Designing a minibinder against a PRC-barrel domain-containing protein

The target was a PRC-barrel domain-containing protein from Bacillota, possibly a single domain of it: MRFVSLQCKDVVNAATGTKIGYVVDVEIDPLCRCIQAIIVERVSAFRLLCVFKGPPTFIIPIENIITIGEDVILVNIEC

The starting minibinder was: GEEELRAILRMMAKKDPDFVKEIADMSSDEFADIAEEALKMADDEEVKAKLKLLKDNAEKFVKLVREYVAAEDHS

Predicted starting complex, target first:
């Protein structure tokens, strides 16, 4: 799978069913030569919500990705 | 009231200062729409109350944000 394909997908939080943003980068662990996280540019509504609910979360560890579908990356996160 | 809006602005400036600058470039209608969308995501009543305050007072809040950003640029 190419990184460009990830950028075409909506990032959706499974807990709320709402779009939280888009992939803009990945975090790679050079020791294991693997992707550790996706870096998400959050939609403004999610950024506003996160002001009240704790630290902003724009780095999503790979273990919090439930599935990578055709149009959607489903994640399990809390703000 | 206005004191609550200022408290929210201070919190936002600490947690997400880049967002404060982005809001300064928005129309009040655009910010109100963002607050409405955030309300749909919220499940905590205290958070919903703060988001509703922002939605209902979007023009005043955006004005406060613009004043804050202008003061930062001229300090």
């Amino acid at each position: 799978m190419r990184f460009v394909s990830l950028q075409c997908k909506d990032v959706v939080n499974a807990a709320t069913g709402t779009k939280i943003g888009y992939v803009v980068d990945v975090e790679i662990d050079p020791l294991c030569r693997c992707i550790q996280a996706i870096i998400v540019e959050r939609v403004s509504a999610f950024r506003l919500l996160c002001v009240f609910k704790g630290p902003p979360t724009f780095i999503i560890p790979i273990e919090n990705i439930i599935t990578i579908g055709e149009d959607v990356i489903l994640v399990n996160i809390e703000c | 009231g206005e004191e609550e809006l200022r408290a929210i602005l201070r919190m936002m400036a600490k947690k997400d200062p880049d967002f404060v600058k982005e809001i300064a470039d928005m129309s009040s209608d655009e910010f109100a729409d963002i607050a409405e969308e955030a309300l749909k995501m919220a499940d905590d009543e205290e958070v919903k109350a703060k988001l509703k305050l922002l939605k209902d007072n979007a023009e005043k809040f955006v004005k406060l944000v613009r004043e804050y950003v202008a003061a930062e640029d001229h300090s």

All structures and binding outcomes described here were computed, and none was measured.

Step 1. With D16Y + A38V + L51M in the binder, the predicted effect was strongly negative against the starting design, which remained the baseline. Asp16 had formed salt bridges with the target's Arg42 and Arg47, while binder Ala38 and Leu51 both lay against target Leu48. Tyrosine removed the charge and valine added bulk, but the variant could not be placed reliably, leaving the cause open.

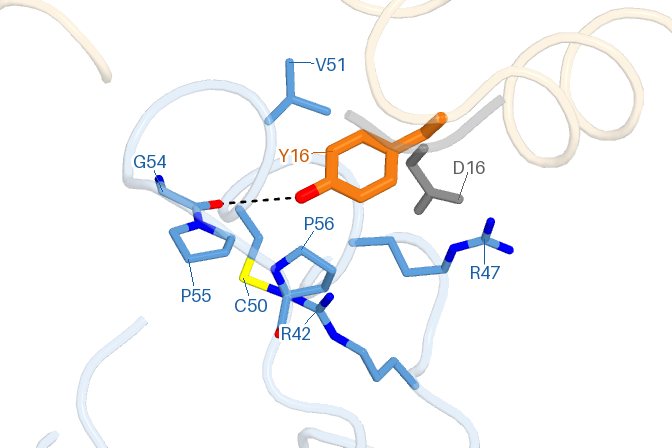
D16Y beside target Arg42 and Arg47, with the old side chain gray, the new one orange and target residues blue. In every panel, a dashed line is a polar contact in that particular model; some don't hold up in repeat predictions, and the text doesn't count them.

Step 2. M11Q + D16N + I34T ranked worse and was discarded. Binder Met11 had rested on the target's Val51 and Phe52, and binder Ile34 on its Ser44, Ala45 and Leu48. Polar replacements plausibly suited this largely hydrophobic surface less well, and asparagine could not keep the salt bridges of Asp16. The new binding geometry was uncertain.

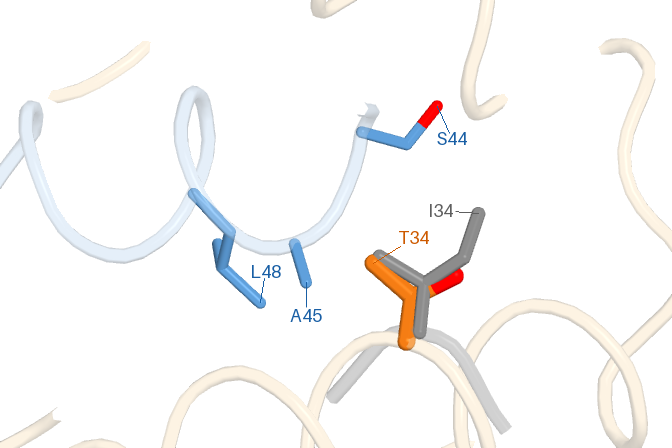
I34T with target Ser44, Ala45 and Leu48.

Step 3. I8F + I34V + D43E + K50E was tolerated, with essentially no predicted change, so the baseline stood. In the binder's first helix, Phe8 extended its reach from target Phe52 to Leu48 and Val51, while Val34 and Glu50 kept their predecessors' partners. However, binder position 43 lost its salt bridge to target Lys53, and binder Leu54 lost target Leu48 and Phe52. Gains and losses may have cancelled.

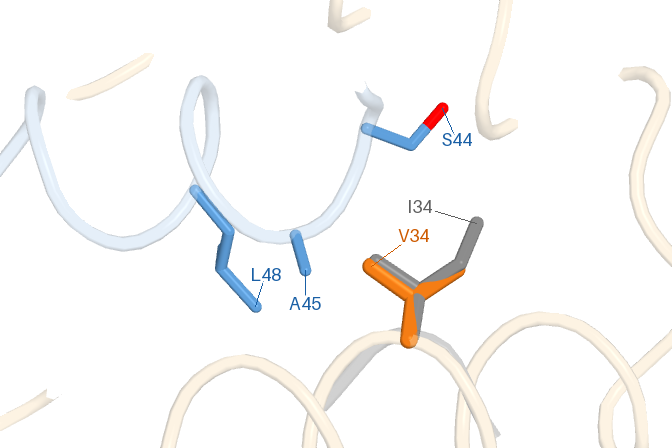
I34V with target Ser44, Ala45 and Leu48.

Step 4. The calculation heavily disfavored M12P + K15V + F19K, and no dependable complex emerged. Binder Met12 and Lys15 had both touched target Val51, the lysine also hydrogen-bonding to its backbone. Proline tends to break a helix, and valine has no side-chain donor. Lysine in place of binder Phe19 would also bring positive charge near target Arg47 and Leu48. Any of these could have been responsible.

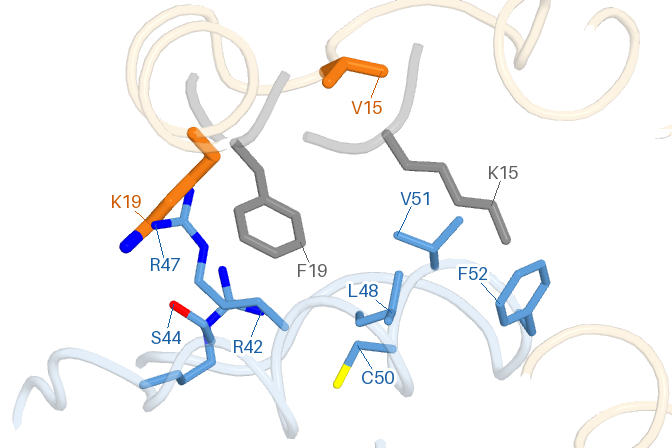
F19K and K15V, overlaid on the earlier design's pose, with target Arg47, Leu48 and Val51.

Step 5. D16S + D18Y + D43T ranked better and became the baseline. The contacts did not explain this. The binder's loops gave up their salt bridges to target Arg42, Arg47 and Lys53. Ser16 and Thr43 only grazed the target, and Tyr18 found no lasting partner. Evidently those salt bridges were dispensable in this design.

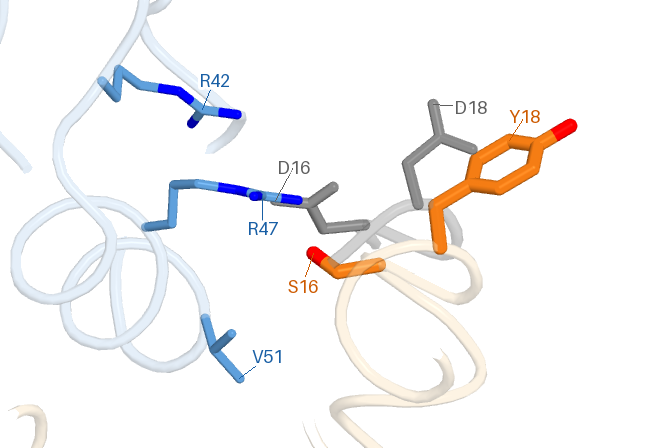
D16S and D18Y with target Arg42, Arg47 and Val51.

Step 6. With I8H + I34L + V47I + K50N, the modelled interface improved, and all four were carried forward. Binder His8 and Asn50 still met target Phe52, and Leu34 kept the partners of Ile34. In the fourth helix, the larger Ile47 reached target Leu49 as well as Phe52. Binder Ala42 gained Leu49 as Met41 lost it, and binder Thr43 and Asp44 formed backbone hydrogen bonds with the target's terminal Cys79. A better seated loop may explain the gain, though no single substitution could be credited.

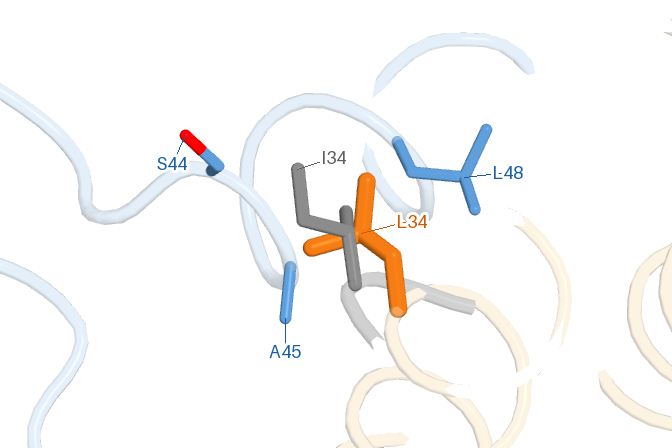
I34L with target Ser44, Ala45 and Leu48.

Step 7. E22K + D44N + N50H was predicted to be highly damaging and was dropped. Binder Glu22, in the second helix, had formed a salt bridge with target Arg47, so charge reversal was a natural suspect. Binder Asp44 had held target Cys79 through backbone atoms, which asparagine also has, while histidine added bulk beside target Phe52. Without a trustworthy pose, these effects could not be separated.

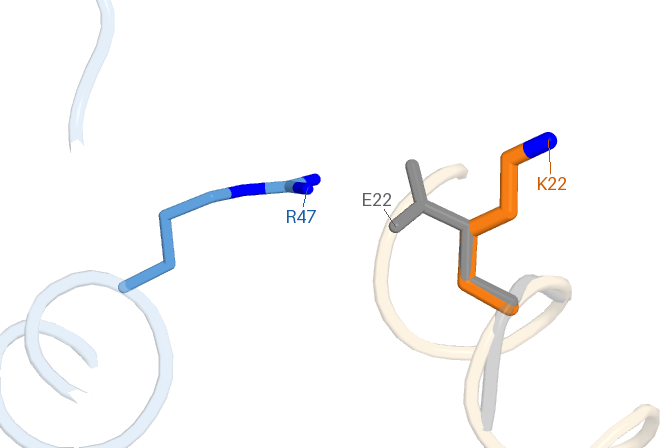
E22K, overlaid on the earlier design's pose, with target Arg47.

Step 8. K14E + S16D + F19L was favored by the calculation and became the baseline. The binder's restored Asp16 paired with target Arg47 again, and Leu19 kept the phenylalanine's contacts with Arg47 and Leu48. Binder Glu22 gained a hydrogen bond to target Ser44, Met11 lost target Phe52, and position 14 still had no consistent partner. The added charge pairing may have helped, although step 5 had improved while removing it.

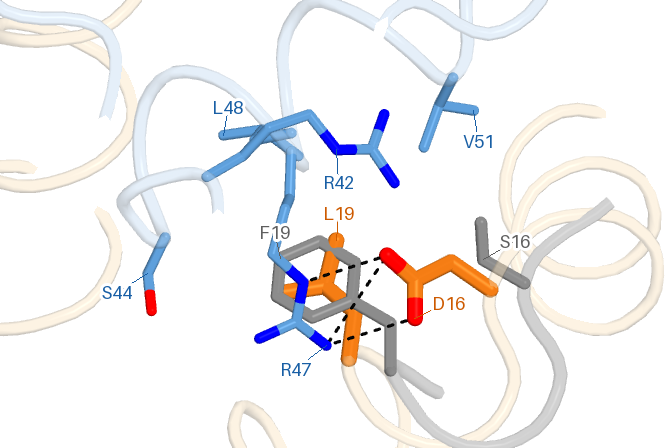
F19L and S16D with target Ser44, Arg47 and Leu48.

Step 9. D16Y + F31V + K40N ranked far worse, with no reliable placement on the target. Tyrosine removed the recovered salt bridge, and valine shortened binder Phe31, which had reached target Leu48. Binder Lys40 had been only marginally involved. Since serine had been accepted at position 16, any harm from tyrosine more likely involved its bulk than lost charge alone.

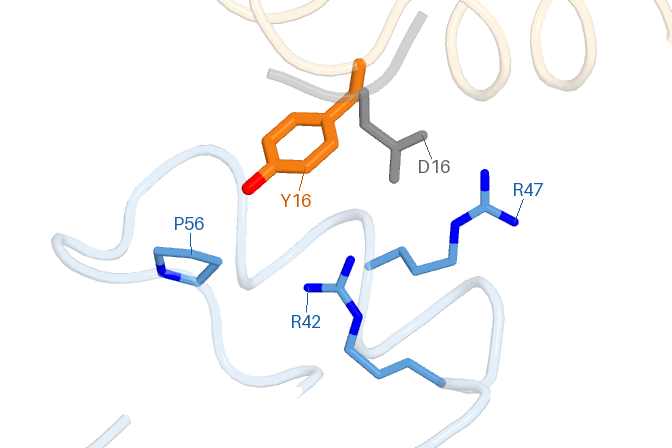
D16Y, overlaid on the earlier design's pose, with target Arg42, Arg47 and Pro56.

Step 10. Under L19M + A42G + L51F, the modelled interface deteriorated sharply, and the baseline was kept. Binder Met19 and Phe51 retained the leucines' partners, but Gly42 only brushed target Leu49. Despite some new hydrophobic contacts, binder Met11 lost target Val51, and binder Lys15 lost its hydrogen bonds to the backbone of target Val51 and Lys53. The bulkier ring or the more flexible loop may have shifted the first helix.

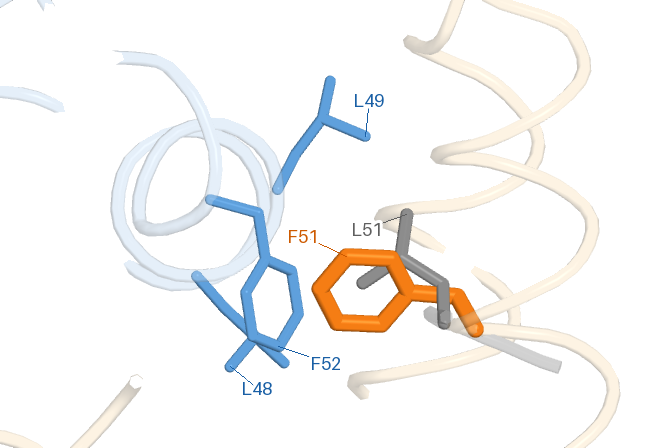
L51F with target Leu48, Leu49 and Phe52.

Step 11. The predicted effect of L34E + M41I + N50K was strongly negative, and the complex was poorly defined. Glutamate put a charge where binder Leu34 had covered target Ala45 and Leu48. At the end of the same helix, branched isoleucine replaced the flexible Met41, which had lain against target Thr18, Ala45 and Phe46. Either could have spoiled the fit, as could the lysine returning beside target Phe52.

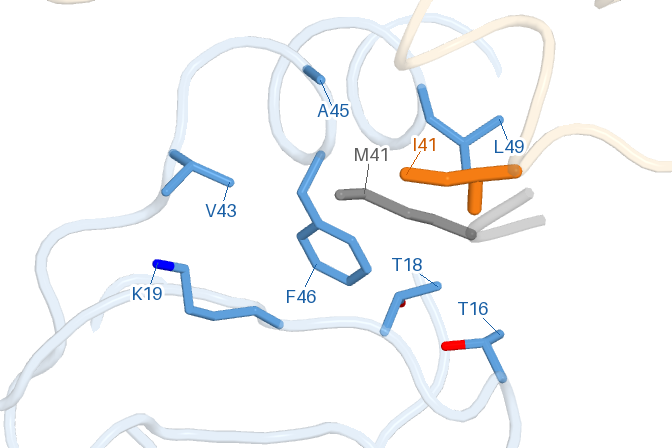
M41I with target Thr18, Ala45 and Phe46.

Step 12. K15E + L34A + K40M + I47Y also ranked far worse and gave no credible pose. Glutamate could not donate the hydrogen bonds that binder Lys15 had made to the target backbone. Alanine removed most of the binder's Leu34 side chain, and tyrosine might have crowded the place of binder Ile47 against target Leu49, Phe52 and Lys53. The peripheral Lys40 was a less obvious suspect.

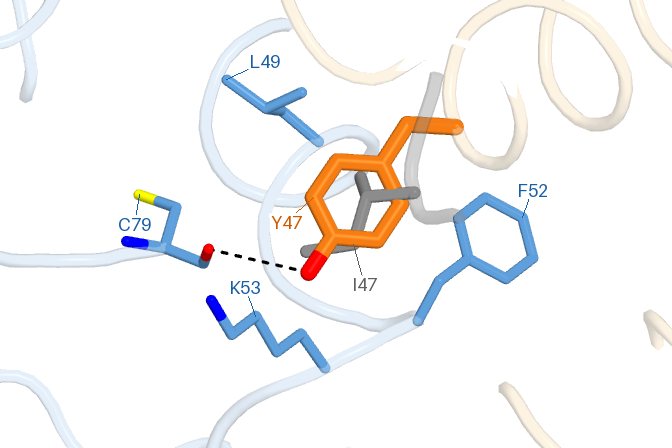
I47Y with target Leu49, Phe52 and Lys53.

Step 13. K15E + L19F + L34R + N50Y was strongly disfavored by the calculation, which left the binder's position unresolved. Phenylalanine had served at binder position 19 in earlier baselines. Likelier causes were the loss of the binder's Lys15 donor, a charged arginine facing target Leu48, or a large tyrosine beside target Phe52.

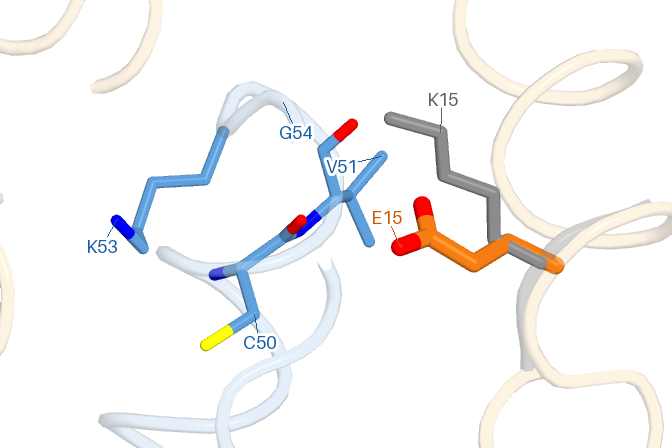
K15E, overlaid on the earlier design's pose, with target Val51 and Lys53.

Step 14. For L34V + A38R + I47F, the prediction was severely negative, again without a settled pose. Valine at binder position 34 had been tolerated in step 3, in a different background. Suspicion therefore fell more on arginine replacing the small binder Ala38 against target Ala45, and on a rigid ring replacing binder Ile47 near target Leu49 and Phe52.

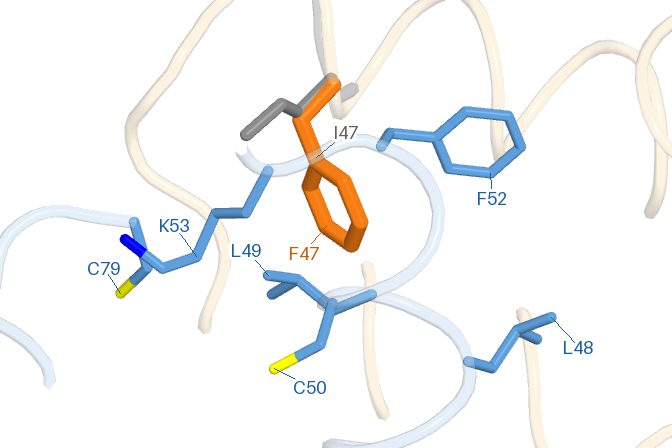
I47F, overlaid on the earlier design's pose, with target Leu49, Phe52 and Lys53.

Step 15. M41E + D44S + N50K was predicted to be very damaging, and no convincing complex formed. Glutamate brought a charge to the mostly nonpolar site of binder Met41, beside target Ala45 and Phe46. Serine could in principle keep the backbone bond to target Cys79, but might have altered the binder's loop. The share due to Lys50 was unknown.

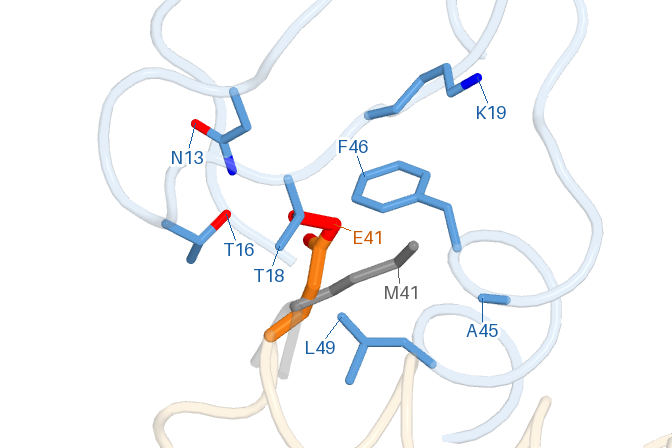
M41E with target Thr18, Ala45 and Phe46.

Step 16. S27D + M41A + N50K ranked worse, so the baseline stayed. Binder position 27 remained uninvolved, and Lys50 still touched target Phe52. Binder Ala41 kept target Thr18 but lost Ala45 and Phe46, while binder Ala42, Ile47 and Leu51 all lost target Leu49. This suggested that methionine helped seat the whole region, although every replacement of Met41 had come together with N50K.

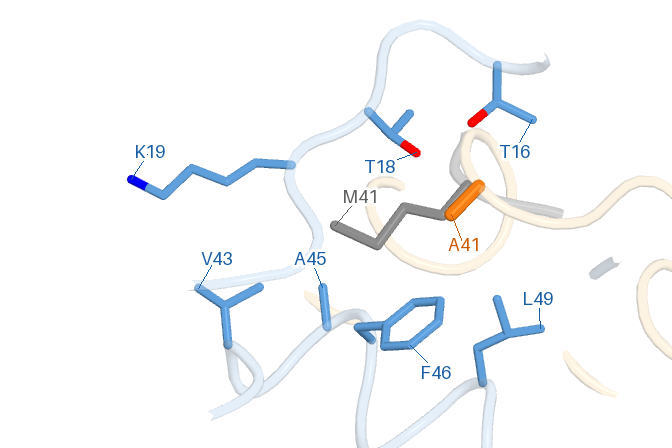
M41A with target Thr18, Ala45, Phe46 and Leu49.

The best design was the one from step 8, which ranked far better than the start and had a confidently modelled interface. It carried I8H + K14E + D18Y + F19L + I34L + D43T + V47I + K50N, with Asp16 restored.

Its sequence was: GEEELRAHLRMMAEKDPYLVKEIADMSSDEFADLAEEALKMATDEEIKANLKLLKDNAEKFVKLVREYVAAEDHS

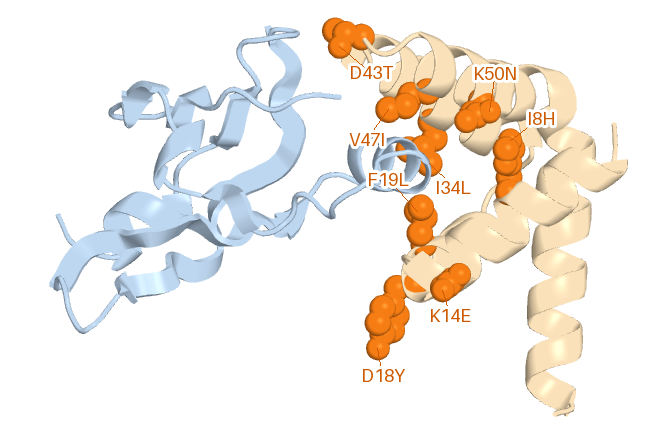
The final complex, with the target pale blue, the binder pale orange and side chains that differ from the start as orange spheres.

Overall, the predictions favored a largely hydrophobic cradle around the target helix from Ser44 to Phe52. On the binder, Leu19, Phe31, Leu34 and Leu51 covered target Leu48, while Ala42, Ile47 and Leu51 covered Leu49. Binder Met11 and Met12 met Val51, and His8, Ile47, Asn50, Leu51 and Leu54 surrounded Phe52, which accepted some polar neighbors. The preferred side chains were medium-sized and aliphatic at binder positions 34, 47 and 51, small at 38, and long and nonpolar at 41, facing target Ala45 and Phe46.

Around this core, the predictions favored binder Glu22 and, less strictly, Asp16 against target Arg47. They also favored the Lys15 donor toward the target backbone, and a loop at binder positions 43 and 44 bonded to target Cys79. Disfavored variants included those with charges at binder positions 19, 34, 38 or 41, aromatic rings at 16, 47, 50 or 51, charge reversal at 15 or 22, or proline in the first helix. Because substitutions always came in groups, each of these preferences remained an inference.